Side-chain changes in a minibinder against a COQ10 START domain protein

The target is a coenzyme Q-binding protein COQ10 START domain-containing protein from Actinomycetota, possibly a single domain of the full protein. The site is a largely hydrophobic surface made from loops, a little strand and the beginning of a helix.

Target sequence: MADISSHSTQIQAPIEQVREILFNLEGYPSWSSAIKTVEVLERDSSSRPTKLTLKVEAGVLKDRPTLVYDWSKAPNEISFSLEEADLMTQMDGKYEIKDNGDDSVTVTYSLTTALSMPVPDLMRRKVEKTTIEQSLSELKQKLEG

The binder has 63 residues and meets the site with two helices. Its starting sequence: SLLPFYVALFLEAYEILRELIRRLAESDDDDDDDDEEIRREIREVIRFLRRLARLIAEELRNQ

Predicted complex (target, then binder):
Amino acid sequence: MADISSHSTQIQAPIEQVREILFNLEGYPSWSSAIKTVEVLERDSSSRPTKLTLKVEAGVLKDRPTLVYDWSKAPNEISFSLEEADLMTQMDGKYEIKDNGDDSVTVTYSLTTALSMPVPDLMRRKVEKTTIEQSLSELKQKLEG
Amino acid sequence: SLLPFYVALFLEAYEILRELIRRLAESDDDDDDDDEEIRREIREVIRFLRRLARLIAEELRNQ
């Protein structure tokens, strides 16, 4: 059973501002360095994107995943899974948002990835940890800075 | 071409191997369970480096 990499950050901002940035998937290239472009392929009846193709660059990994997004636990959680990609065979993730009640928000990002070739667990976990921490840091900077 | 990706991955795996060897050399002899985990990880990374070397060689033959 593969371990799930999960890390959190505390953001000093109202939860509605956090949701505004985090739920705007098409805007991710403006703040997330790993996501270069977003193309929406499908939307639900509320016009929320449910399938997207991204251009991602995370360290040495450059890929074009097609992700399926699940909004059923909004507004406290959004999650995604991989439909297809050039290199990856798994990309499952989720953002969870918790209002701390003191004008701050805890955001938890969880991520599991895989390539078509076996990769040592410690390399995979290091890439996942670095990706998660960078994304959370950039989100925090976008909201606080 | 996948060659630049494989080479970059090789270099990253090699740096991880160097760090694991350093950790093993600095490990307290009183904690044999931690040493065995580091050795297992070293074996995994060496196996991965060998696989990458084969992929790189194949890419060079196909140029």

All structures and binding effects described here are computed predictions, and none has been measured.

On one side of the site lie target V60, L61 and L87, where the binder's first helix places F5 and A8. On the other, a target loop running from M117 to P120 leads into a helix carrying D121, L122, M123 and R125. The first binder helix continues past L122 and M123, while the second lies along the loop. Each step mutates the incumbent, the best design so far, and is judged against it.

We begin with A13M in the first helix, and predicted binding is greatly reduced. Binder A13 rests against target M123, whereas the methionine variant cannot be placed on the target with any confidence. A likely reading is that there is room here for a methyl group and little more, though without a reliable model this remains an inference.

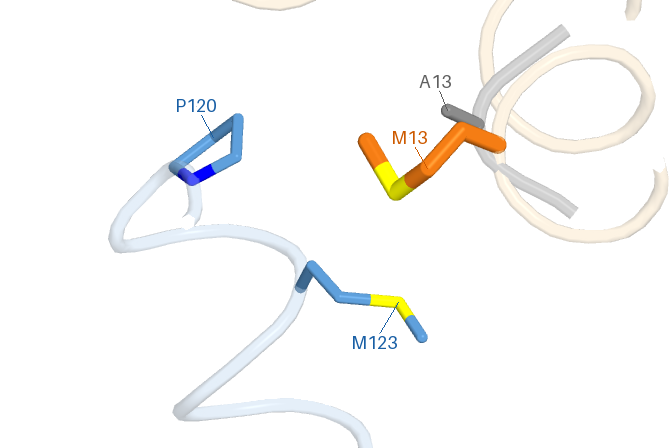
Binder mutation A13M beside target P120 and M123, with the old side chain in gray, the new one in orange and target residues in blue. Each close-up shows one of several predicted models, with close polar atoms joined by dashes; the text counts only contacts that most of the models share.

E41R, in the second helix, reduces predicted binding. Both side chains lie against target L122, but the arginine also brings a positive charge close to target R125. Repulsion may contribute to the loss, and the starting design remains the incumbent.

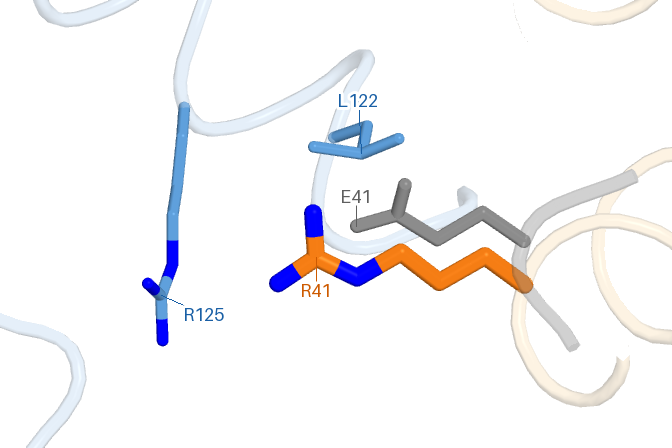
E41R on the binder, with target L122 and R125.

With I16T in the first helix, predicted binding is improved. Threonine touches target L122 and M123, just as isoleucine does, so the contacts alone do not explain the gain. It keeps the branched shape while being smaller and more polar, and may simply fit more comfortably against these two side chains. The T16 design becomes the incumbent.

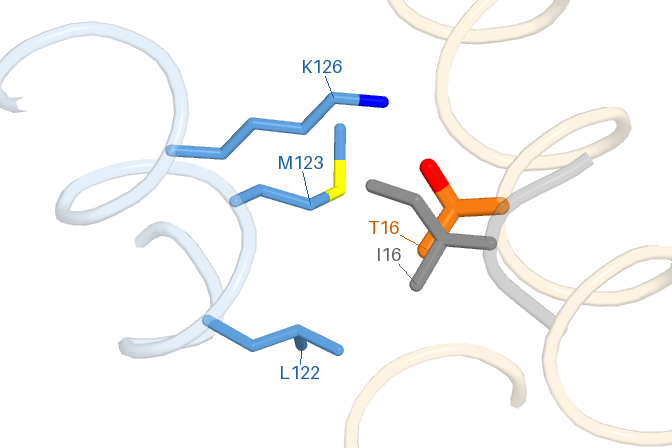
Binder mutation I16T near target L122, M123 and K126.

The next step, R18Q in the first helix, leaves predicted binding essentially unchanged. Neither arginine nor glutamine makes a lasting contact with the target, which fits the lack of effect from removing this charge. The incumbent keeps R18.

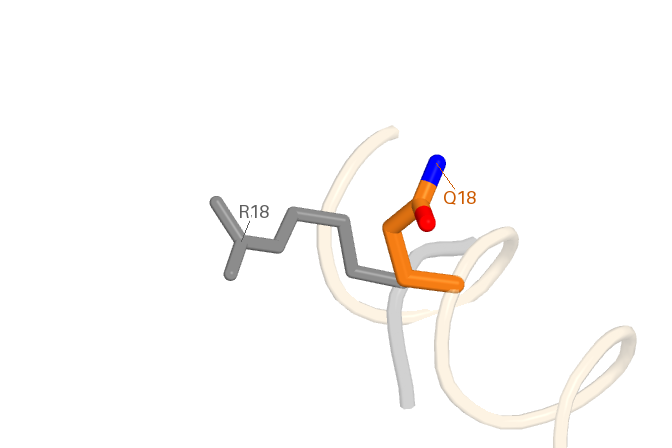
R18Q on the binder, with no target residue near enough to be drawn.

After E44S in the second helix, predicted binding is about the same. In the incumbent, the glutamate only grazes target P120 and D121, and serine grazes P120 alone. Removing an acid near an aspartate might seem helpful, but so loose an encounter apparently offers little to gain or lose. E44 stays.

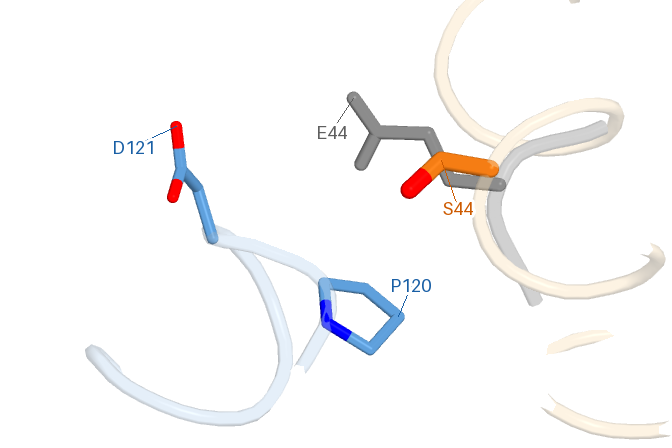
Binder mutation E44S next to target P120 and D121.

F5Y adds a hydroxyl to a ring in the first helix, and predicted binding is reduced. The phenylalanine nestles against three target leucines, L61, L87 and L115. Tyrosine gives these up and merely brushes target V60 and K62. The leucine side chains cannot hydrogen-bond to a hydroxyl, which plausibly drives the ring out of its seat.

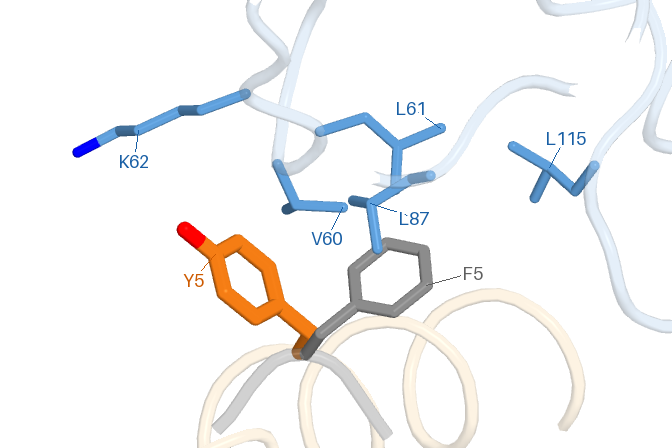
F5Y on the binder among target V60, L61, K62, L87 and L115.

E41R is now made on the incumbent carrying T16, where it greatly reduces predicted binding. Position 41 still touches target L122. Elsewhere, binder E12 loses target M123 and binder E44 settles against target P120. No close approach to target R125 appears this time, so direct repulsion cannot be the whole account, and the arginine may also disturb how the helices sit.

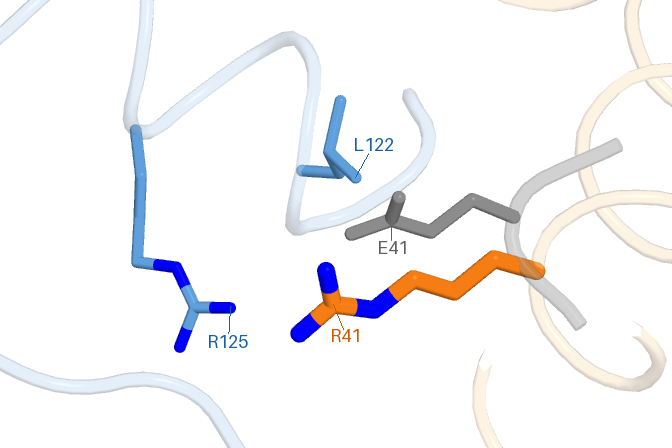
E41R in the T16 binder, shown with target L122 and R125.

Predicted binding is greatly reduced by F48Y in the second helix. The phenylalanine sits at the heart of the interface, against target M117, V119, P120 and M123. Tyrosine keeps all of these and adds P118, so lost contacts are not the cause. More probably the hydroxyl has to shed water in a hydrophobic recess that offers no good partner in return.

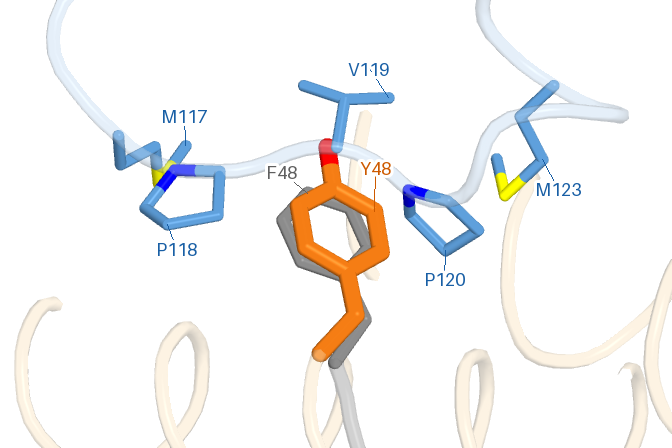
Binder mutation F48Y against target M117, P118, V119, P120 and M123.

Farther along that helix, L55I leaves predicted binding effectively unchanged. Isoleucine rests on target M117, which leucine only skims. Binder E44 also gains contact with target P120 and a hydrogen bond to the backbone of D121, while coming near that residue's negative charge. These effects may be small or may offset each other, and the mutation is not carried forward.

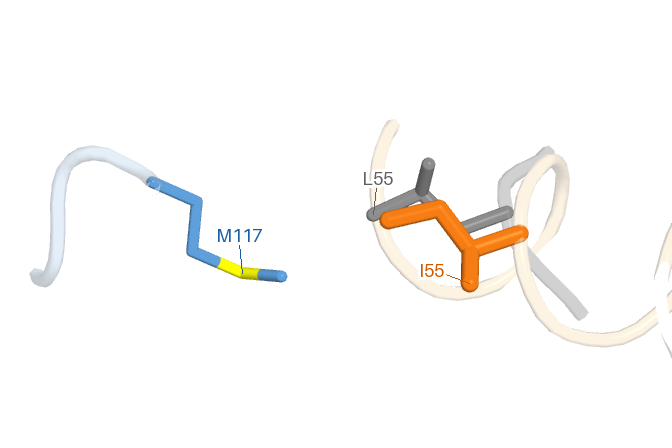
L55I on the binder, with target M117.

Near the binder's amino terminus, L2F reduces predicted binding. Leucine scarcely reaches target L87, and the larger phenylalanine makes fuller contact with it. The contacts do not account for the loss, but they show that extra hydrophobic packing need not help.

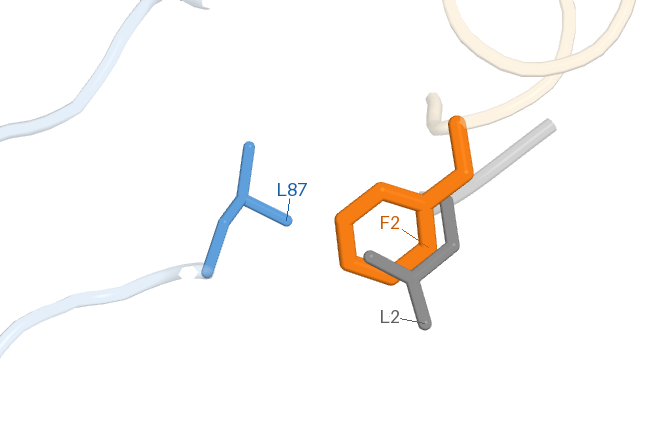
Binder mutation L2F beside target L87.

When F5W enlarges the ring at position 5, predicted binding is reduced. Tryptophan holds on to target L87 and L115 but loses L61. The broader indole seems unable to sit among the leucines as the phenyl ring does.

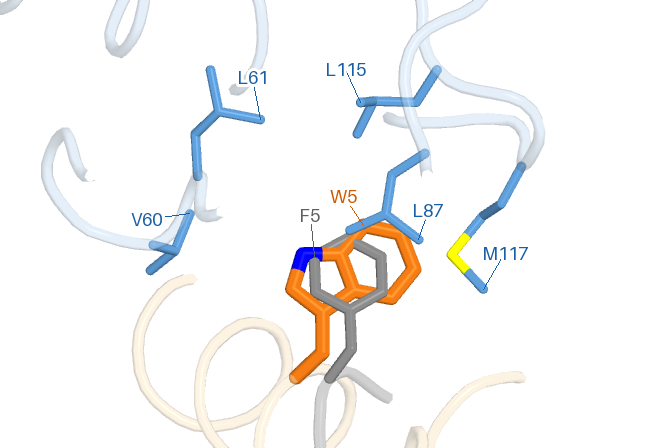
F5W on the binder, with target V60, L61, L87, L115 and M117.

F5L puts an aliphatic side chain in the same place, and this too reduces predicted binding. Of the target leucines that phenylalanine touches, only L87 remains in contact. Hydrophobicity alone appears insufficient without the reach and flat face of the ring.

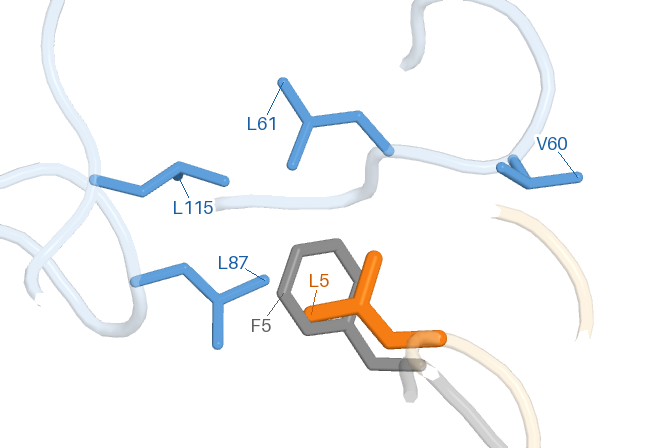
Binder mutation F5L amid target V60, L61, L87 and L115.

With F5V, the reduction in predicted binding is large. The short valine has no persistent contact with the target, leaving L61, L87 and L115 without this partner. Taken together, the variants at position 5 suggest that phenylalanine suits the patch in size, shape and lack of polarity, and it stays in the incumbent.

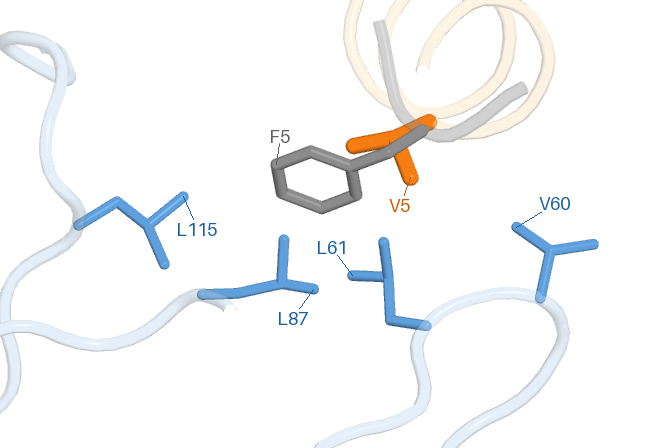
F5V on the binder, shown with target V60, L61, L87 and L115.

Back in the second helix, F48M greatly reduces predicted binding. Methionine keeps target V119, P120 and M123 but loses M117, and both T16 and L20 of the binder come away from target L122. The rigid ring may therefore help set the position of the whole binder. Since tyrosine also fares badly, this spot appears to need a ring that is wholly nonpolar.

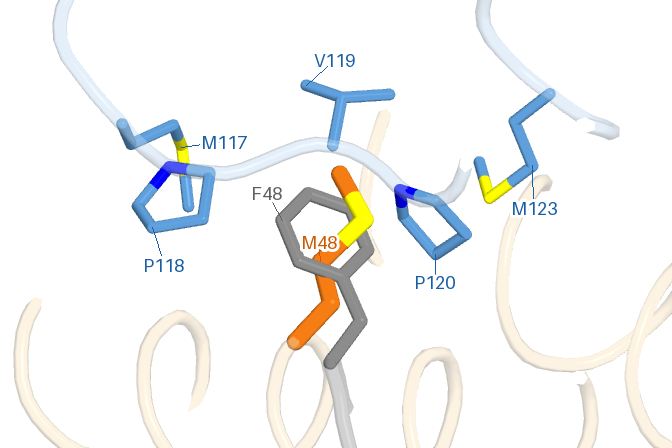
Binder mutation F48M with target M117, P118, V119, P120 and M123.

The next step is L20Y in the first helix, and predicted binding is sharply reduced. Leucine and tyrosine both lie against target L122, so the contacts give no clear reason. A longer, stiffer side chain with a polar tip may be hard to accommodate where binder T16 and E41 gather around the same leucine.

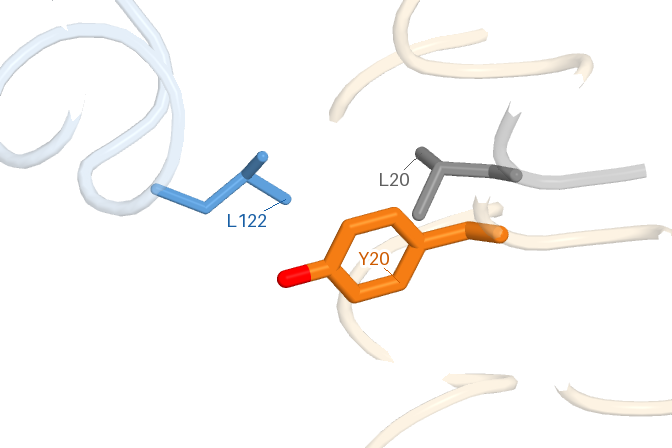
L20Y on the binder, next to target L122.

E41Q removes the charge at position 41, with predicted binding roughly unchanged. Glutamine touches target L122 more lightly than glutamate does. Binder E44 meanwhile meets target P120 and hydrogen-bonds to the backbone of D121, close to its like charge. The negative charge at 41 thus seems dispensable when a polar side chain of similar shape replaces it. The incumbent retains E41.

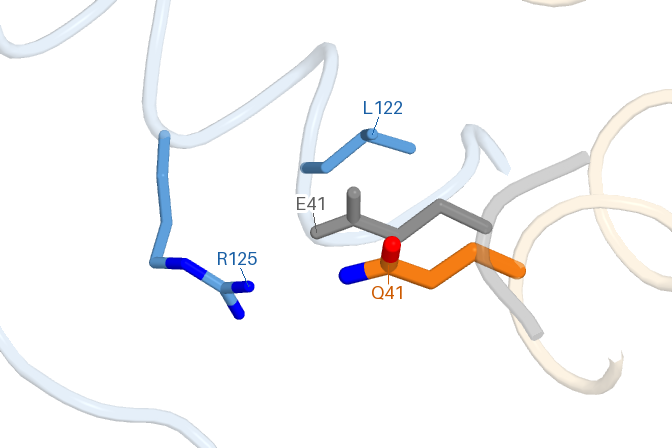
Binder mutation E41Q near target L122 and R125.

R51W, in the second helix, improves predicted binding. Arginine makes only glancing contact with target M117 and P118, whereas tryptophan lies firmly against both. Binder L9 also gains contact with M117, and binder E44 with target P120, near the charge of D121. Aromatic faces pair well with proline rings and methionine side chains, so better coverage of this nonpolar loop is the likely benefit. The design with T16 and W51 becomes the incumbent.

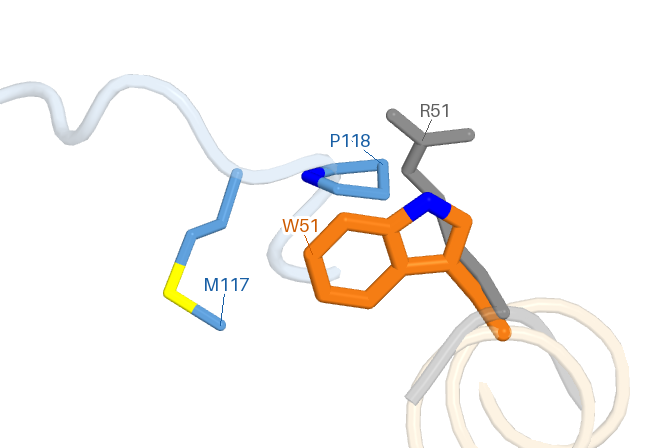
R51W on the binder, with target M117 and P118.

On this background, E41L reduces predicted binding. Leucine contacts target L122 as glutamate does, but binder F48 loses target M117. Pairing two leucines looks attractive, yet it may shift the packing farther along the helix. Among the residues tried at 41, only glutamine stands in for glutamate without a predicted cost.

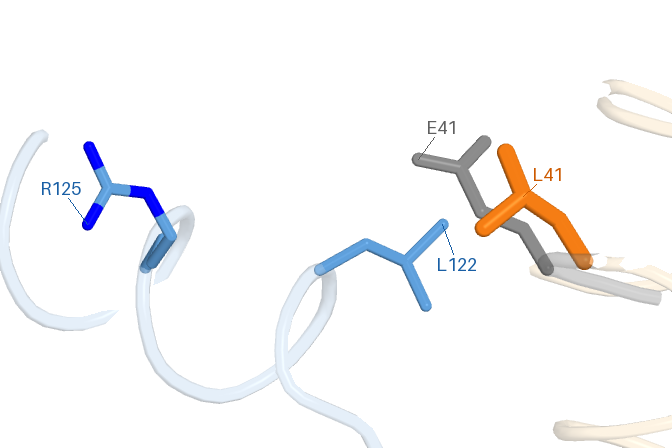
Binder mutation E41L beside target L122 and R125.

Predicted binding is largely unchanged by A8G in the first helix. Without the methyl group, contact with target V60 becomes faint. Binder F5 gains target M117, binder E12 loses target M123, and binder E44 is no longer close to the charge of target D121. The interface seems to absorb these adjustments, and A8 is kept.

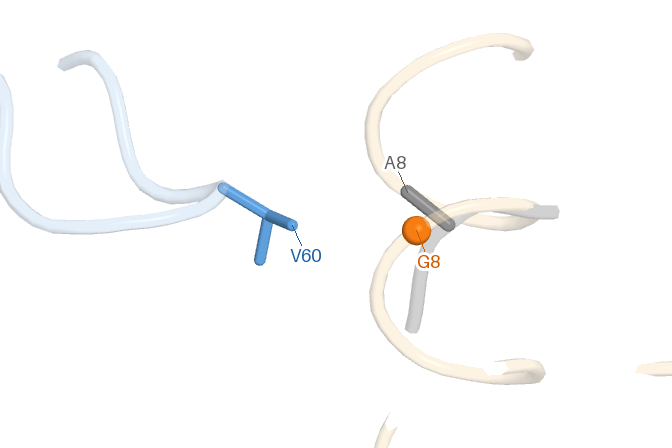
A8G on the binder, with target V60.

The best design overall carries I16T and R51W. Its predicted binding is greatly improved over the start, and its interface is modelled with confidence.

Final sequence: SLLPFYVALFLEAYETLRELIRRLAESDDDDDDDDEEIRREIREVIRFLRWLARLIAEELRNQ

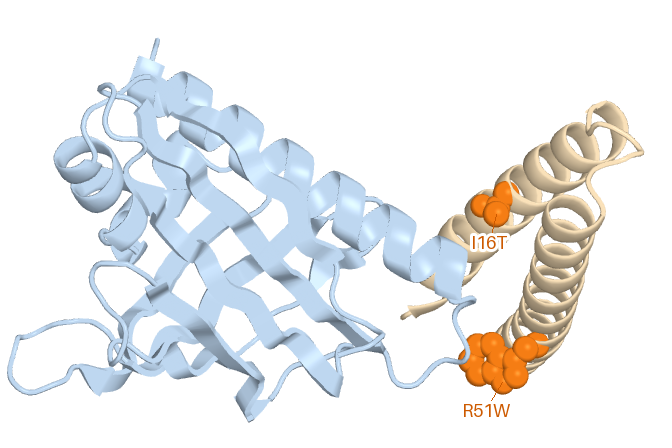
The whole final complex, with the target in pale blue, the binder in pale orange and the side chains from I16T and R51W as orange spheres.

For this target, the predictions favor well-fitted aromatic side chains on its hydrophobic patches. Binder F5 covers target V60, L61 and L87 in the final model, and binder F48 spans the loop from M117 to P120 together with M123. Both positions prefer phenylalanine to every replacement tried. At position 51, tryptophan's broad face is favored over arginine against target M117 and P118, with binder Y6 and L9 also meeting M117.

Around target L122 and M123, the predictions favor modest side chains on the binder: alanine at 13, threonine at 16, leucine at 20, and glutamate or glutamine at 41. Positions 8, 18, 44 and 55 each tolerate the one substitution tried, without benefit. The changes predicted to be worth avoiding are a hydroxyl on the ring at 5 or 48, loss of either ring, bulkier residues at 2, 5, 13 or 20, and arginine or leucine at 41.